# Fitting a helical minibinder to the loops of a YbhB/YbcL protein

How does a helix grip a surface made mostly of loops? This site on a YbhB/YbcL family Raf kinase inhibitor-like protein mixes prolines and glycines with aromatic rings and scattered charges. A binder must balance covering nonpolar surface against satisfying polar groups that would otherwise bond to water.

The target sequence is: MTRIQLTSAVFADHAEIPRRYSGEGEDVSPPLTWTAAPAGTAELLLMCEDPDAPGPTFLHWLVTGIDPWTGGVEEGQEPHGGRSWPNGFGRPGWGGPMPPPGHGPHRYFFRLYALSEPVRLHDRPSADAVHGAVQGKELASGTLVGTYQRL

The starting minibinder, 74 residues long, is: DQAIRYIEAHIDQLRRNGGFDPRKSIEWLRLYQAEAERELRRPGVSPEDRERLRRLIREAIELRERFERELAAQ

The predicted pose of the binder on its target:
Amino acid sequence: MTRIQLTSAVFADHAEIPRRYSGEGEDVSPPLTWTAAPAGTAELLLMCEDPDAPGPTFLHWLVTGIDPWTGGVEEGQEPHGGRSWPNGFGRPGWGGPMPPPGHGPHRYFFRLYALSEPVRLHDRPSADAVHGAVQGKELASGTLVGTYQRL
Amino acid sequence: DQAIRYIEAHIDQLRRNGGFDPRKSIEWLRLYQAEAERELRRPGVSPEDRERLRRLIREAIELRERFERELAAQ
């Protein structure tokens, strides 16, 4: 399986996401960098999800239709060509971490998928719906994990 | 502001989806009720935000009681 290296200039894999990118700070999307998608990629899909939240996995960010030639996104920007979808807060784009105080760290999984064909999604996709829509279309993927907690 | 929005979003997700794990949902609703009560006690909370927080507390209690009834019926 082809892997994409997904990284951020502002936190290491499995390290704490800076407060700036959280609901306690500026609530702006973090910068991301990724390695080239394989030939045959029709679009990239970027998501951020919190499986440690209550209920089903909570969706923090979902962008589809990202141009396959891209190698990243600057903080606060939308990936080139991308369509932002409503997140778990009901608004398009990034909604940053803000887990309950004293609950301990939550893990925030950033996932980038290189897809052989565009996904089809309903108006307000859940994280589970996104994973279902990716089934059978993934050419390559990469994961970056950040953590965040409130004391 | 941000805290109220986050509490509201998570209670809303539990309303829509919490039934598949009612025991865990009850635990989370207690946490969010407590967070809303803490926010309500902060100095300088606007009258509008007080009403939002009271509504969220009421909703958390009602939803937790619903899940408790569902567990008792099993």
């Amino acid at each position: 399986m082809t892997r994409i290296q997904l990284t951020s200039a502002v936190f290491a894999d499995h390290a704490e996401i800076p407060r700036r990118y959280s609901g306690e700070g500026e609530d702006v999307s973090p910068p991301l960098t990724w390695t080239a998608a394989p030939a045959g990629t029709a679009e990239l899909l970027l998501m951020c999800e919190d499986p440690d939240a209550p209920g089903p996995t909570f969706l923090h960010w979902l962008v589809t239709g990202i141009d396959p030639w891209t190698g990243g996104v600057e903080e606060g920007q939308e990936p080139h060509g991308g369509r932002s979808w409503p997140n778990g807060f009901g608004r398009p784009g990034w909604g940053g971490p803000m887990p309950p105080p004293g609950h301990g760290p939550h893990r925030y999984f950033f996932r980038l998928y290189a897809l052989s064909e565009p996904v089809r999604l309903h108006d307000r996709p859940s994280a589970d719906a996104v994973h279902g829509a990716v089934q059978g279309k993934e050419l390559a993927s990469g994961t970056l994990v950040g953590t965040y907690q409130r004391l | 502001d941000q805290a109220i929005r986050y509490i509201e979003a998570h209670i809303d997700q539990l309303r829509r989806n919490g039934g598949f794990d009612p025991r865990k949902s009850i635990e989370w609703l207690r946490l969010y009720q407590a967070e809303a009560e803490r926010e309500l006690r902060r100095p300088g909370v606007s009258p509008e935000d007080r009403e939002r927080l009271r509504r969220l507390i009421r909703e958390a209690i009602e939803l937790r009681e619903r899940f408790e009834r569902e567990l008792a019926a099993q």

All structures and binding outcomes here are computed, and none has been checked by experiment. Each candidate is made from the current lead, the best design so far. Mutated residues always belong to the binder, and their contact partners to the target.

## The target's central loops and aromatic patch

The binder's Trp28, on helix 2, nestles among the target's Ala53, Pro54, Pro100, His103 and His106. How does W28Y stack up against the starting design?

It falls behind in predicted binding, so Trp28 stays. Tyrosine keeps the same partners and adds hydrogen bonds to His103 and the Asp52 backbone, so the contacts do not explain the loss. Burying a hydroxyl may cost more than those bonds repay.

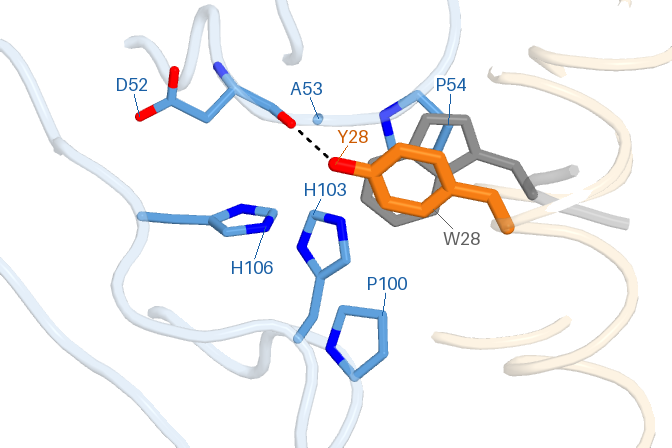
W28Y, with the old side chain gray, the new one orange, and target residues including Asp52, Pro54 and His103 blue. Only one of the repeated predictions is pictured each time, with dashes for its possible hydrogen bonds; only those that persist from model to model count as bonds in the text.

On helix 1, Ala9 touches the target's Phe89, while His10 lies against Pro54 and Phe58. How does A9V + H10F rate as a modification?

It is most likely beneficial, by prediction, and becomes the current lead. Val9 reaches Phe58 as well as Phe89, and Phe10 adds Ala53 to the histidine's partners. More nonpolar contact plausibly outweighs some lost packing at binder Tyr6 and a lost hydrogen bond at binder Gln13, though neither mutation can be credited alone.

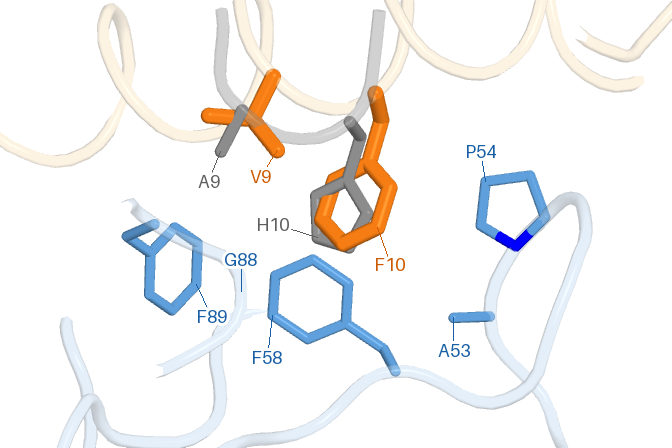
A9V + H10F beside the target's Pro54, Phe58 and Phe89.

The binder's Arg5 hydrogen-bonds to the backbone of the target's Phe89. Is the R5F candidate a tighter or a looser binder than the current lead?

It is predicted to be tighter and is carried forward. Phe5 rests on Phe89 and Arg91, while binder Phe10 trades Ala53 for Phe89. A neutral ring probably suits this spot because it can lie against both side chains without bringing a positive charge near Arg91.

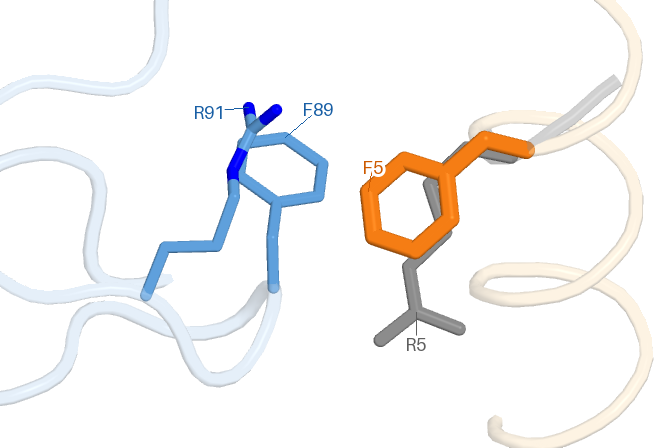
R5F with the target's Phe89 and Arg91.

The binder's Gln2 touches Gly23 and hydrogen-bonds to Asp27, and its Glu35 meets Pro101 and forms a salt bridge with Arg150. Does Q2F + E35D give tighter, looser or the same binding?

Predicted binding is about the same, and the lead is unchanged. Phe2 lies against Gly23 and Asp27, and Asp35 keeps both partners. New hydrogen bonds, from binder Tyr6 to Asp27 and binder Arg38 to the Leu151 backbone, may offset the one lost.

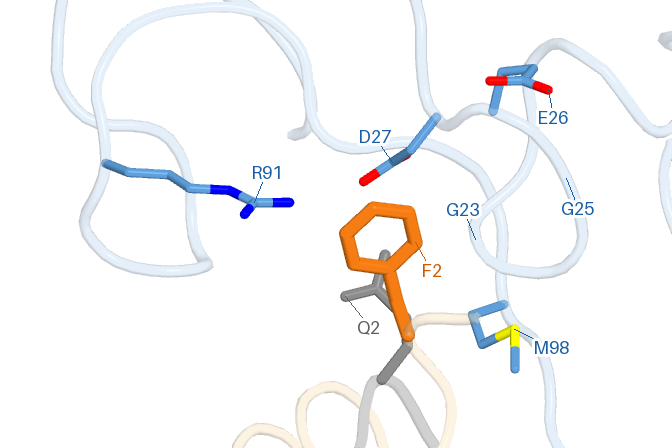
Q2F near the target's Gly23, Asp27 and Met98.

## Where the two helices meet the target

On helix 2, Leu31 covers the target's Pro100 and His103, a turn away from Glu35 and its partners Pro101 and Arg150. Where does L31P + E35G stand against the current lead?

It lands far behind in the prediction, with no reliable bound arrangement to inspect. Proline interrupts helical hydrogen bonding, and glycine adds flexibility while removing the acidic side chain, so damage to helix 2 is a reasonable guess.

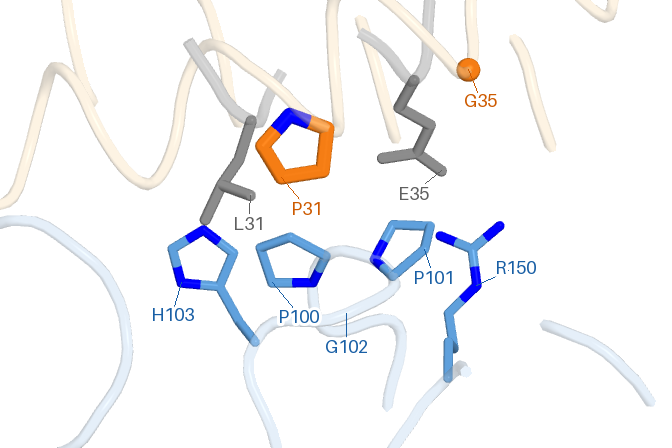
L31P + E35G with the target's Pro100, Pro101, His103 and Arg150.

The binder's Phe5 contacts Phe89 and Arg91, and its Phe10 spans Pro54, Phe58 and Phe89. Is F5R + F10H likely to help, harm or do neither?

It is predicted to do great harm. Arg5 touches Phe89 and bonds to its backbone, His10 reaches only Pro54 and Phe58, and binder Tyr6 loses its hydrogen bond to the Gly96 backbone. With Val9 still present, this suggests that the patch prefers nonpolar rings at one or both positions.

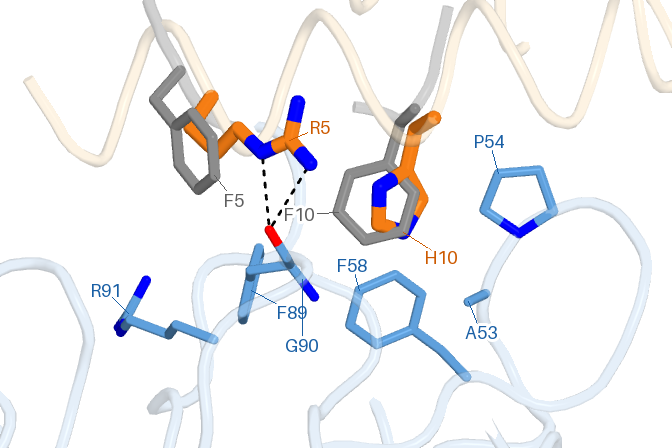
F5R + F10H among the target's Pro54, Phe58, Phe89 and Arg91.

The binder's Phe10 and Trp28 both touch Pro54, the first also reaching Phe58 and Phe89, the second Ala53, Pro100 and two histidines. Does F10K + W28E bind more tightly or more loosely?

Far more loosely, in the prediction, and in a different pose. Lys10 pairs with the target's Asp67 and bonds to the Gly65 and Gly81 backbones, while Glu28 pairs with Arg83. The original site probably cannot accommodate charges where it had buried rings.

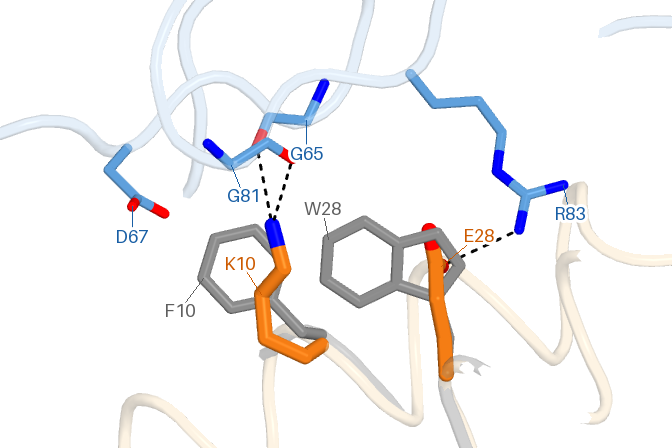
F10K + W28E, with the old binder laid onto the new pose, near the target's Gly65, Asp67, Gly81 and Arg83.

The binder's Tyr6 touches Phe89 and Met98 and bonds to the Gly96 backbone, while its Asn17 rests on Pro56. What is the verdict on Y6S + N17H?

Predicted binding is tighter, and both mutations enter the current lead. Ser6 keeps only Met98, and His17 stays on Pro56, so the contacts offer no clear explanation. A histidine ring may cover proline better than an amide does, but the pair does not isolate that effect.

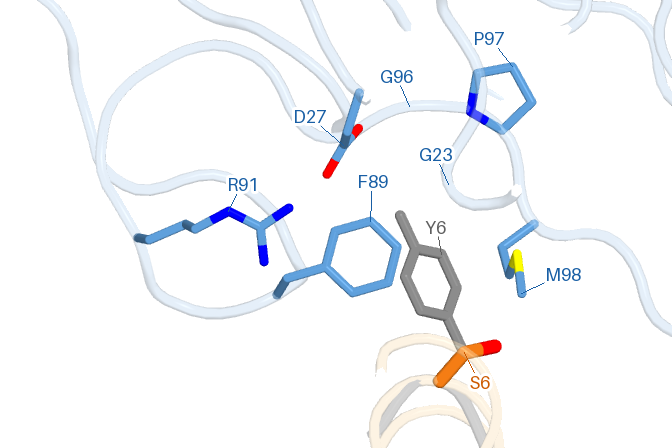
Y6S beside the target's Phe89, Gly96 and Met98.

The binder's Ser6 touches Met98, and its Leu31 lies over Pro100 and His103. How does S6A + L31D compare with the current lead?

It trails far behind in computed binding. Ala6 retains Met98, but Asp31 loses Pro100 and only grazes His103. The likelier culprit is aspartate, which is short, charged and less comfortable in a helix than leucine.

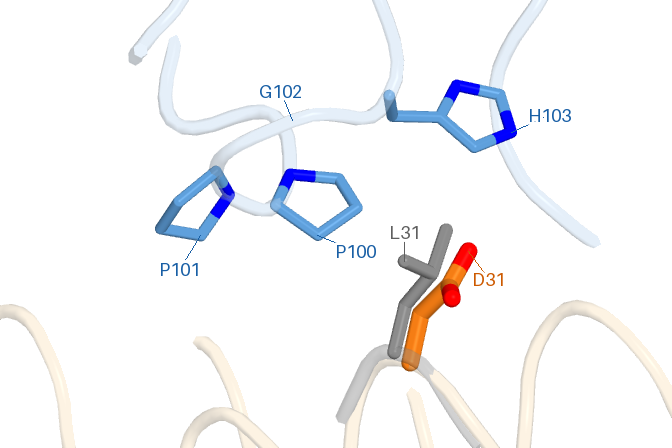
L31D against the target's loop from Pro100 to His103.

## The ends of helix 1 and their neighbors

The binder's His17 sits against the target's Pro56. How should H17M be rated?

It is most likely harmful to predicted binding, so histidine stays. Met17 still touches Pro56, and binder Gln13 even gains a hydrogen bond to the Pro54 backbone. The contacts leave the loss unexplained, although a flat ring may fit proline better than a flexible chain.

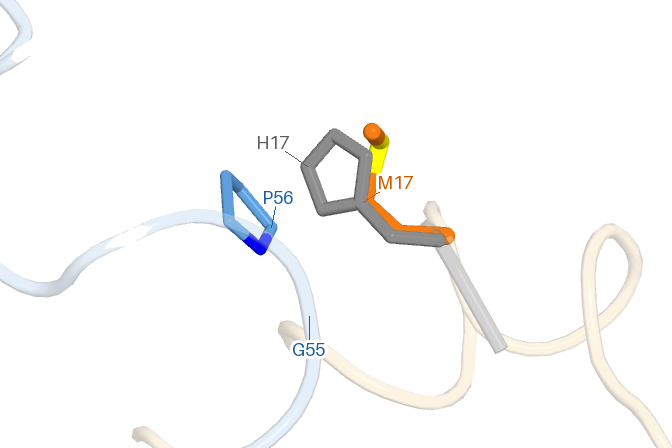
H17M with the target's Gly55 and Pro56.

The binder's Gln13 only brushes Pro54, Pro56 and Phe58, and its Arg38, on helix 2, just reaches Pro101. Is Q13F + R38G tighter or looser than the current lead?

It is modelled as much looser. Phe13 settles on Pro56 and Phe58, but the pose shifts. Binder Lys24 gains a bond to the Asp52 backbone, while Phe10 leaves Pro54 and Gln2 loses its bond to Asp27. The bulky ring may displace helix 1, or glycine may weaken helix 2.

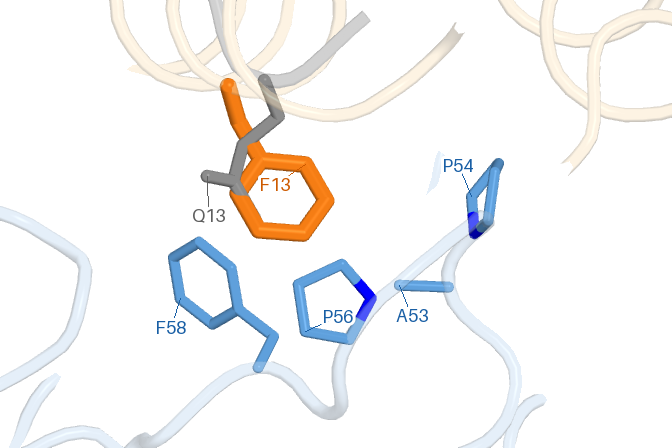
Q13F among the target's Pro54, Pro56 and Phe58.

The binder's His17 meets Pro56, and its Tyr32, on helix 2, bridges Pro54 and Pro100. Does H17V + Y32M tighten binding, loosen it or leave it alone?

It loosens predicted binding greatly. Val17 keeps Pro56, but Met32 loses Pro54 and hardly reaches Pro100. Binder Phe10 also loses Phe89, although Gln13 gains contact with Pro54 and Pro56. Both mutations take a ring away from a proline, and either could be responsible.

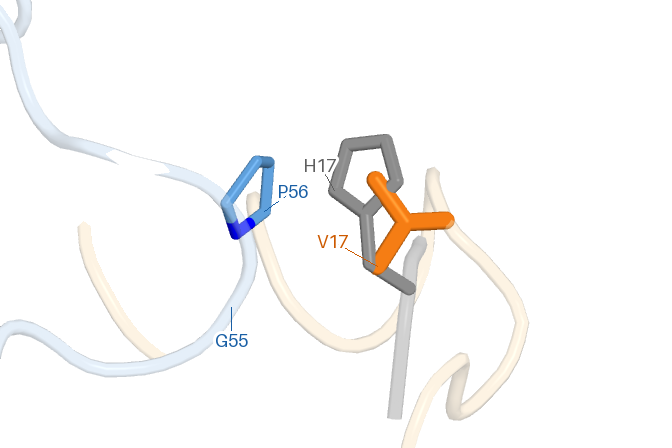
H17V beside the target's Gly55 and Pro56.

At the start of helix 1, Gln2 hydrogen-bonds to the target's Asp27. How does Q2S stack up?

It is roughly level in the prediction and is not kept. Ser2 bonds to the Gly23 backbone instead, which suggests that one polar contact can replace another at this edge.

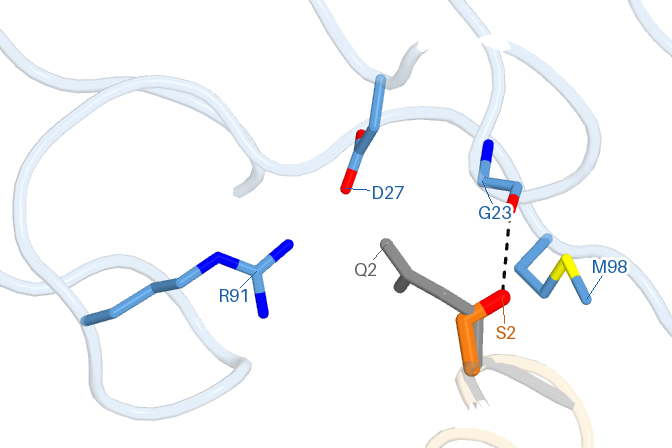
Q2S near the target's Gly23 and Asp27.

## The target's Pro100 loop and nearby Met98

The binder's Trp28 contacts Asp52, Ala53, Pro54, Pro100, His103 and His106, while its Glu35 holds Pro101 and Arg150. Is W28F + E35D beneficial, harmful or neutral?

It is predicted to be very harmful. Phe28 loses Asp52 and Ala53, while Asp35 keeps its partners. Elsewhere, binder Phe10 loses Phe58 and Phe89 and Ser6 loses Met98, although Gln2 gains Met98 and Phe20 gains Gly55 and Pro56. Shortening both side chains together may disturb the seating of helix 1.

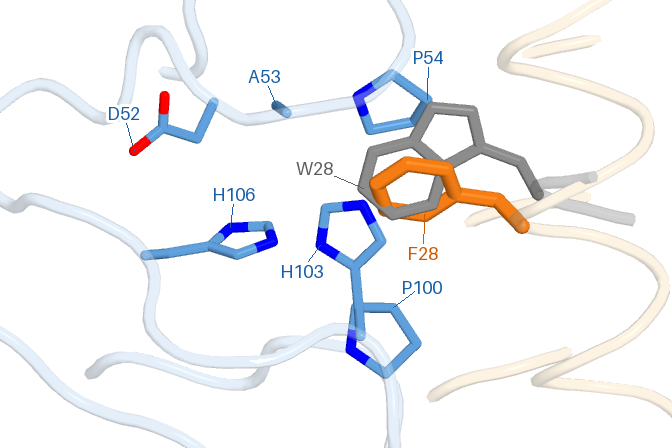
W28F among the target's Asp52, Ala53, Pro54 and His103.

The binder's Ser6 touches only Met98, and its Trp28 still lies between the Pro54 and Pro100 loops. Does S6Y + W28F make a tighter or a looser binder?

It makes a tighter one, by prediction, and becomes the current lead. Tyr6 spreads over Gly23, Phe89 and Met98, and Phe28 keeps every tryptophan partner except Asp52. Binder Phe5, Gln13 and Glu27 gain packing against Arg91, Phe58 and His103 respectively, while Gln2 loses its bond to Asp27. Since W28F also appears in the previous candidate, the accompanying mutation seems to matter greatly.

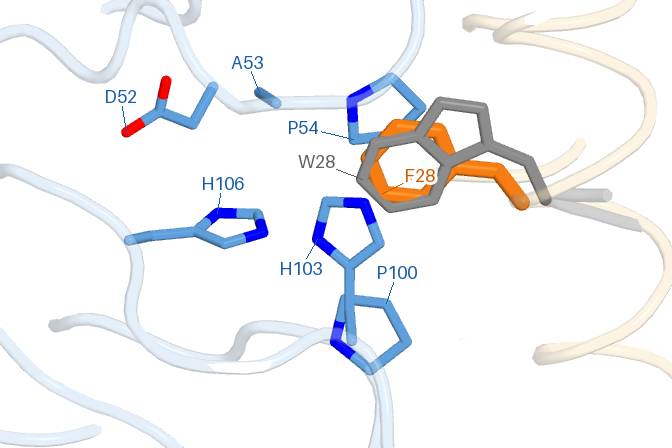
W28F with the target's Ala53, Pro54, Pro100, His103 and His106.

Neither Ala3 on helix 1 nor Pro47 on helix 3 makes lasting contact with the target. What is the verdict on A3I + P47E?

Expected binding is about the same, so neither is kept. Ile3 only skims Met98 and Arg150, and Glu47 finds no stable partner. Both are probably too peripheral to matter much.

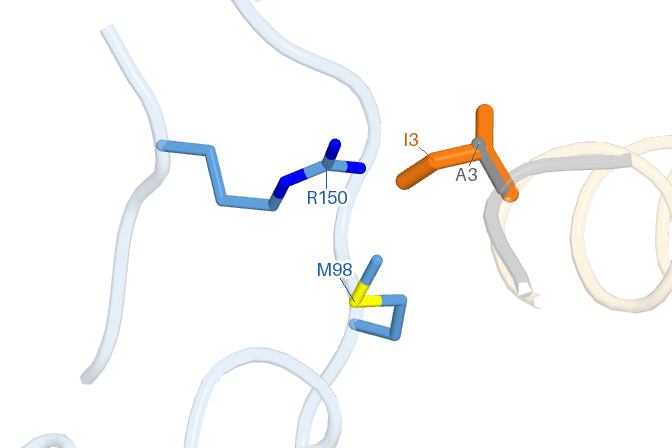
A3I near the target's Met98 and Arg150.

The binder's Tyr6 covers Gly23, Phe89 and Met98, and its Tyr32 rests on Pro100. Where does Y6A + Y32Q stand against the current lead?

It falls behind in predicted binding. Ala6 keeps only Met98, while Gln32 still meets Pro100. Binder Phe5 loses Arg91 and Phe28 loses Ala53 and His106, so one or both tyrosines may help to seat neighboring rings.

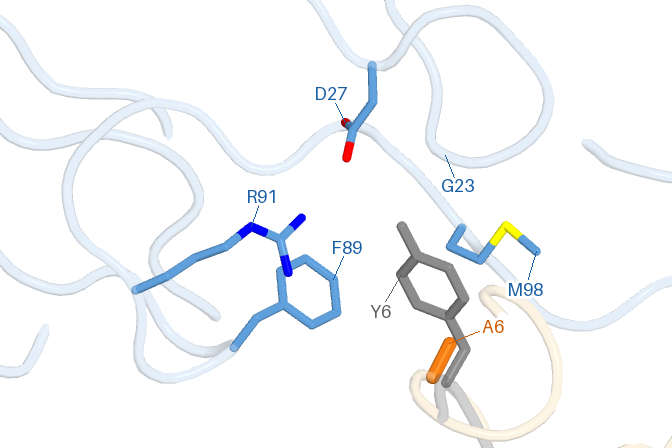
Y6A beside the target's Gly23, Phe89 and Met98.

The binder's Phe28 touches Ala53, Pro54, His103 and His106 and shares Pro100 with Tyr32. How does F28L + Y32M rate?

It is strongly harmful in the prediction. Leu28 reaches only Pro54 and His103, while Met32 stays on Pro100. Nonpolar character alone seems insufficient here, perhaps because spanning these loops takes the breadth of a ring.

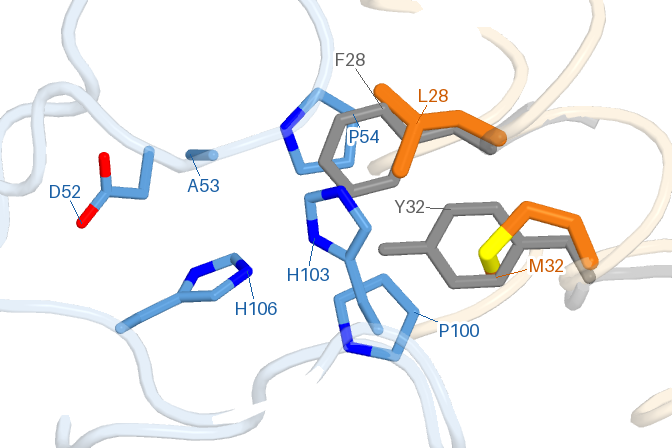
F28L + Y32M among the target's Pro54, Pro100, His103 and His106.

On helix 2, Lys24 hydrogen-bonds to the target's Ala53 backbone, and Tyr32 lies on Pro100. Is K24H + Y32V tighter or looser than the current lead?

It is predicted to be far looser, and no dependable pose emerges to show why. Histidine may lack the reach of lysine, and the branched valine is both smaller than tyrosine and a poor helix former.

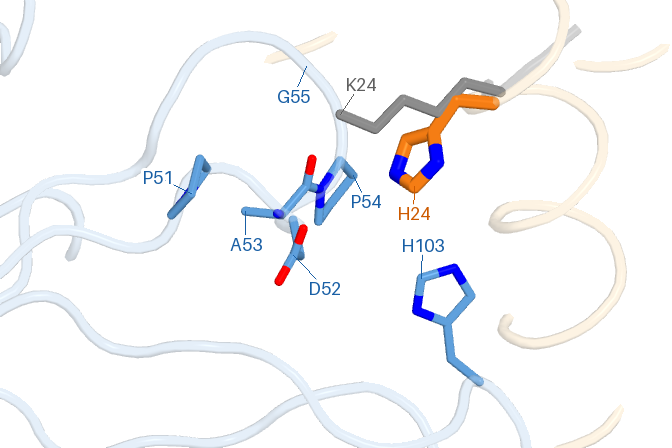
K24H, with the candidate laid onto the earlier design's pose, near the target's Asp52, Ala53 and Pro54.

## What the interface asks of a binder

The best design overall is the S6Y + W28F candidate, predicted to bind far better than the start. With Tyr6 restored, its net mutations are R5F + A9V + H10F + N17H + W28F.

Its sequence is: DQAIFYIEVFIDQLRRHGGFDPRKSIEFLRLYQAEAERELRRPGVSPEDRERLRRLIREAIELRERFERELAAQ

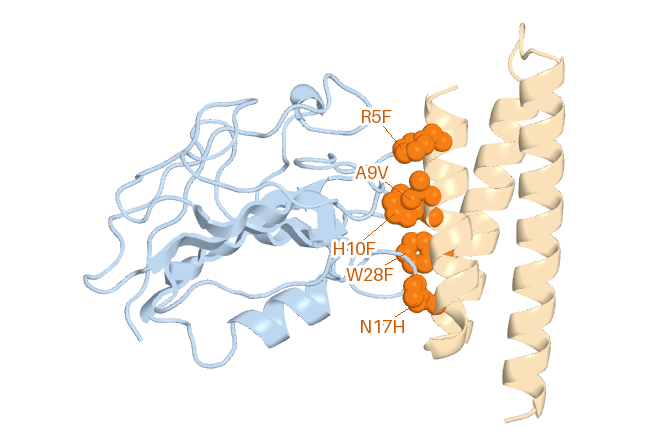
The final complex, with the target pale blue, the binder pale orange and side chains that differ from the start as orange spheres.

On helix 1, the predictions favor a nonpolar face of Phe5, Val9 and Phe10 over the target's Pro54, Phe58, Phe89 and Arg91, though only Phe5 shows its benefit in isolation. Binder Tyr6 extends this face toward Met98, but serine also serves in one lead. Against the target's Pro56, they prefer histidine to methionine at position 17.

On helix 2, they favor tryptophan or phenylalanine at 28, depending on the other residues present, with Leu31 and Tyr32 against the target's Pro100 loop. Binder Lys24 and Glu35 flank this cluster with polar links to Ala53 and Arg150, although neither is tested alone. Positions 2, 3 and 47 tolerate the changes tried.

The predictions disfavor candidates that put charges at 10, 28 or 31, replace the ring at 32, or introduce proline or glycine into helix 2, with the caution that all these lessons come from paired mutations. Overall, they reward rings fitted against the target's prolines and aromatic side chains more consistently than added hydrogen bonds.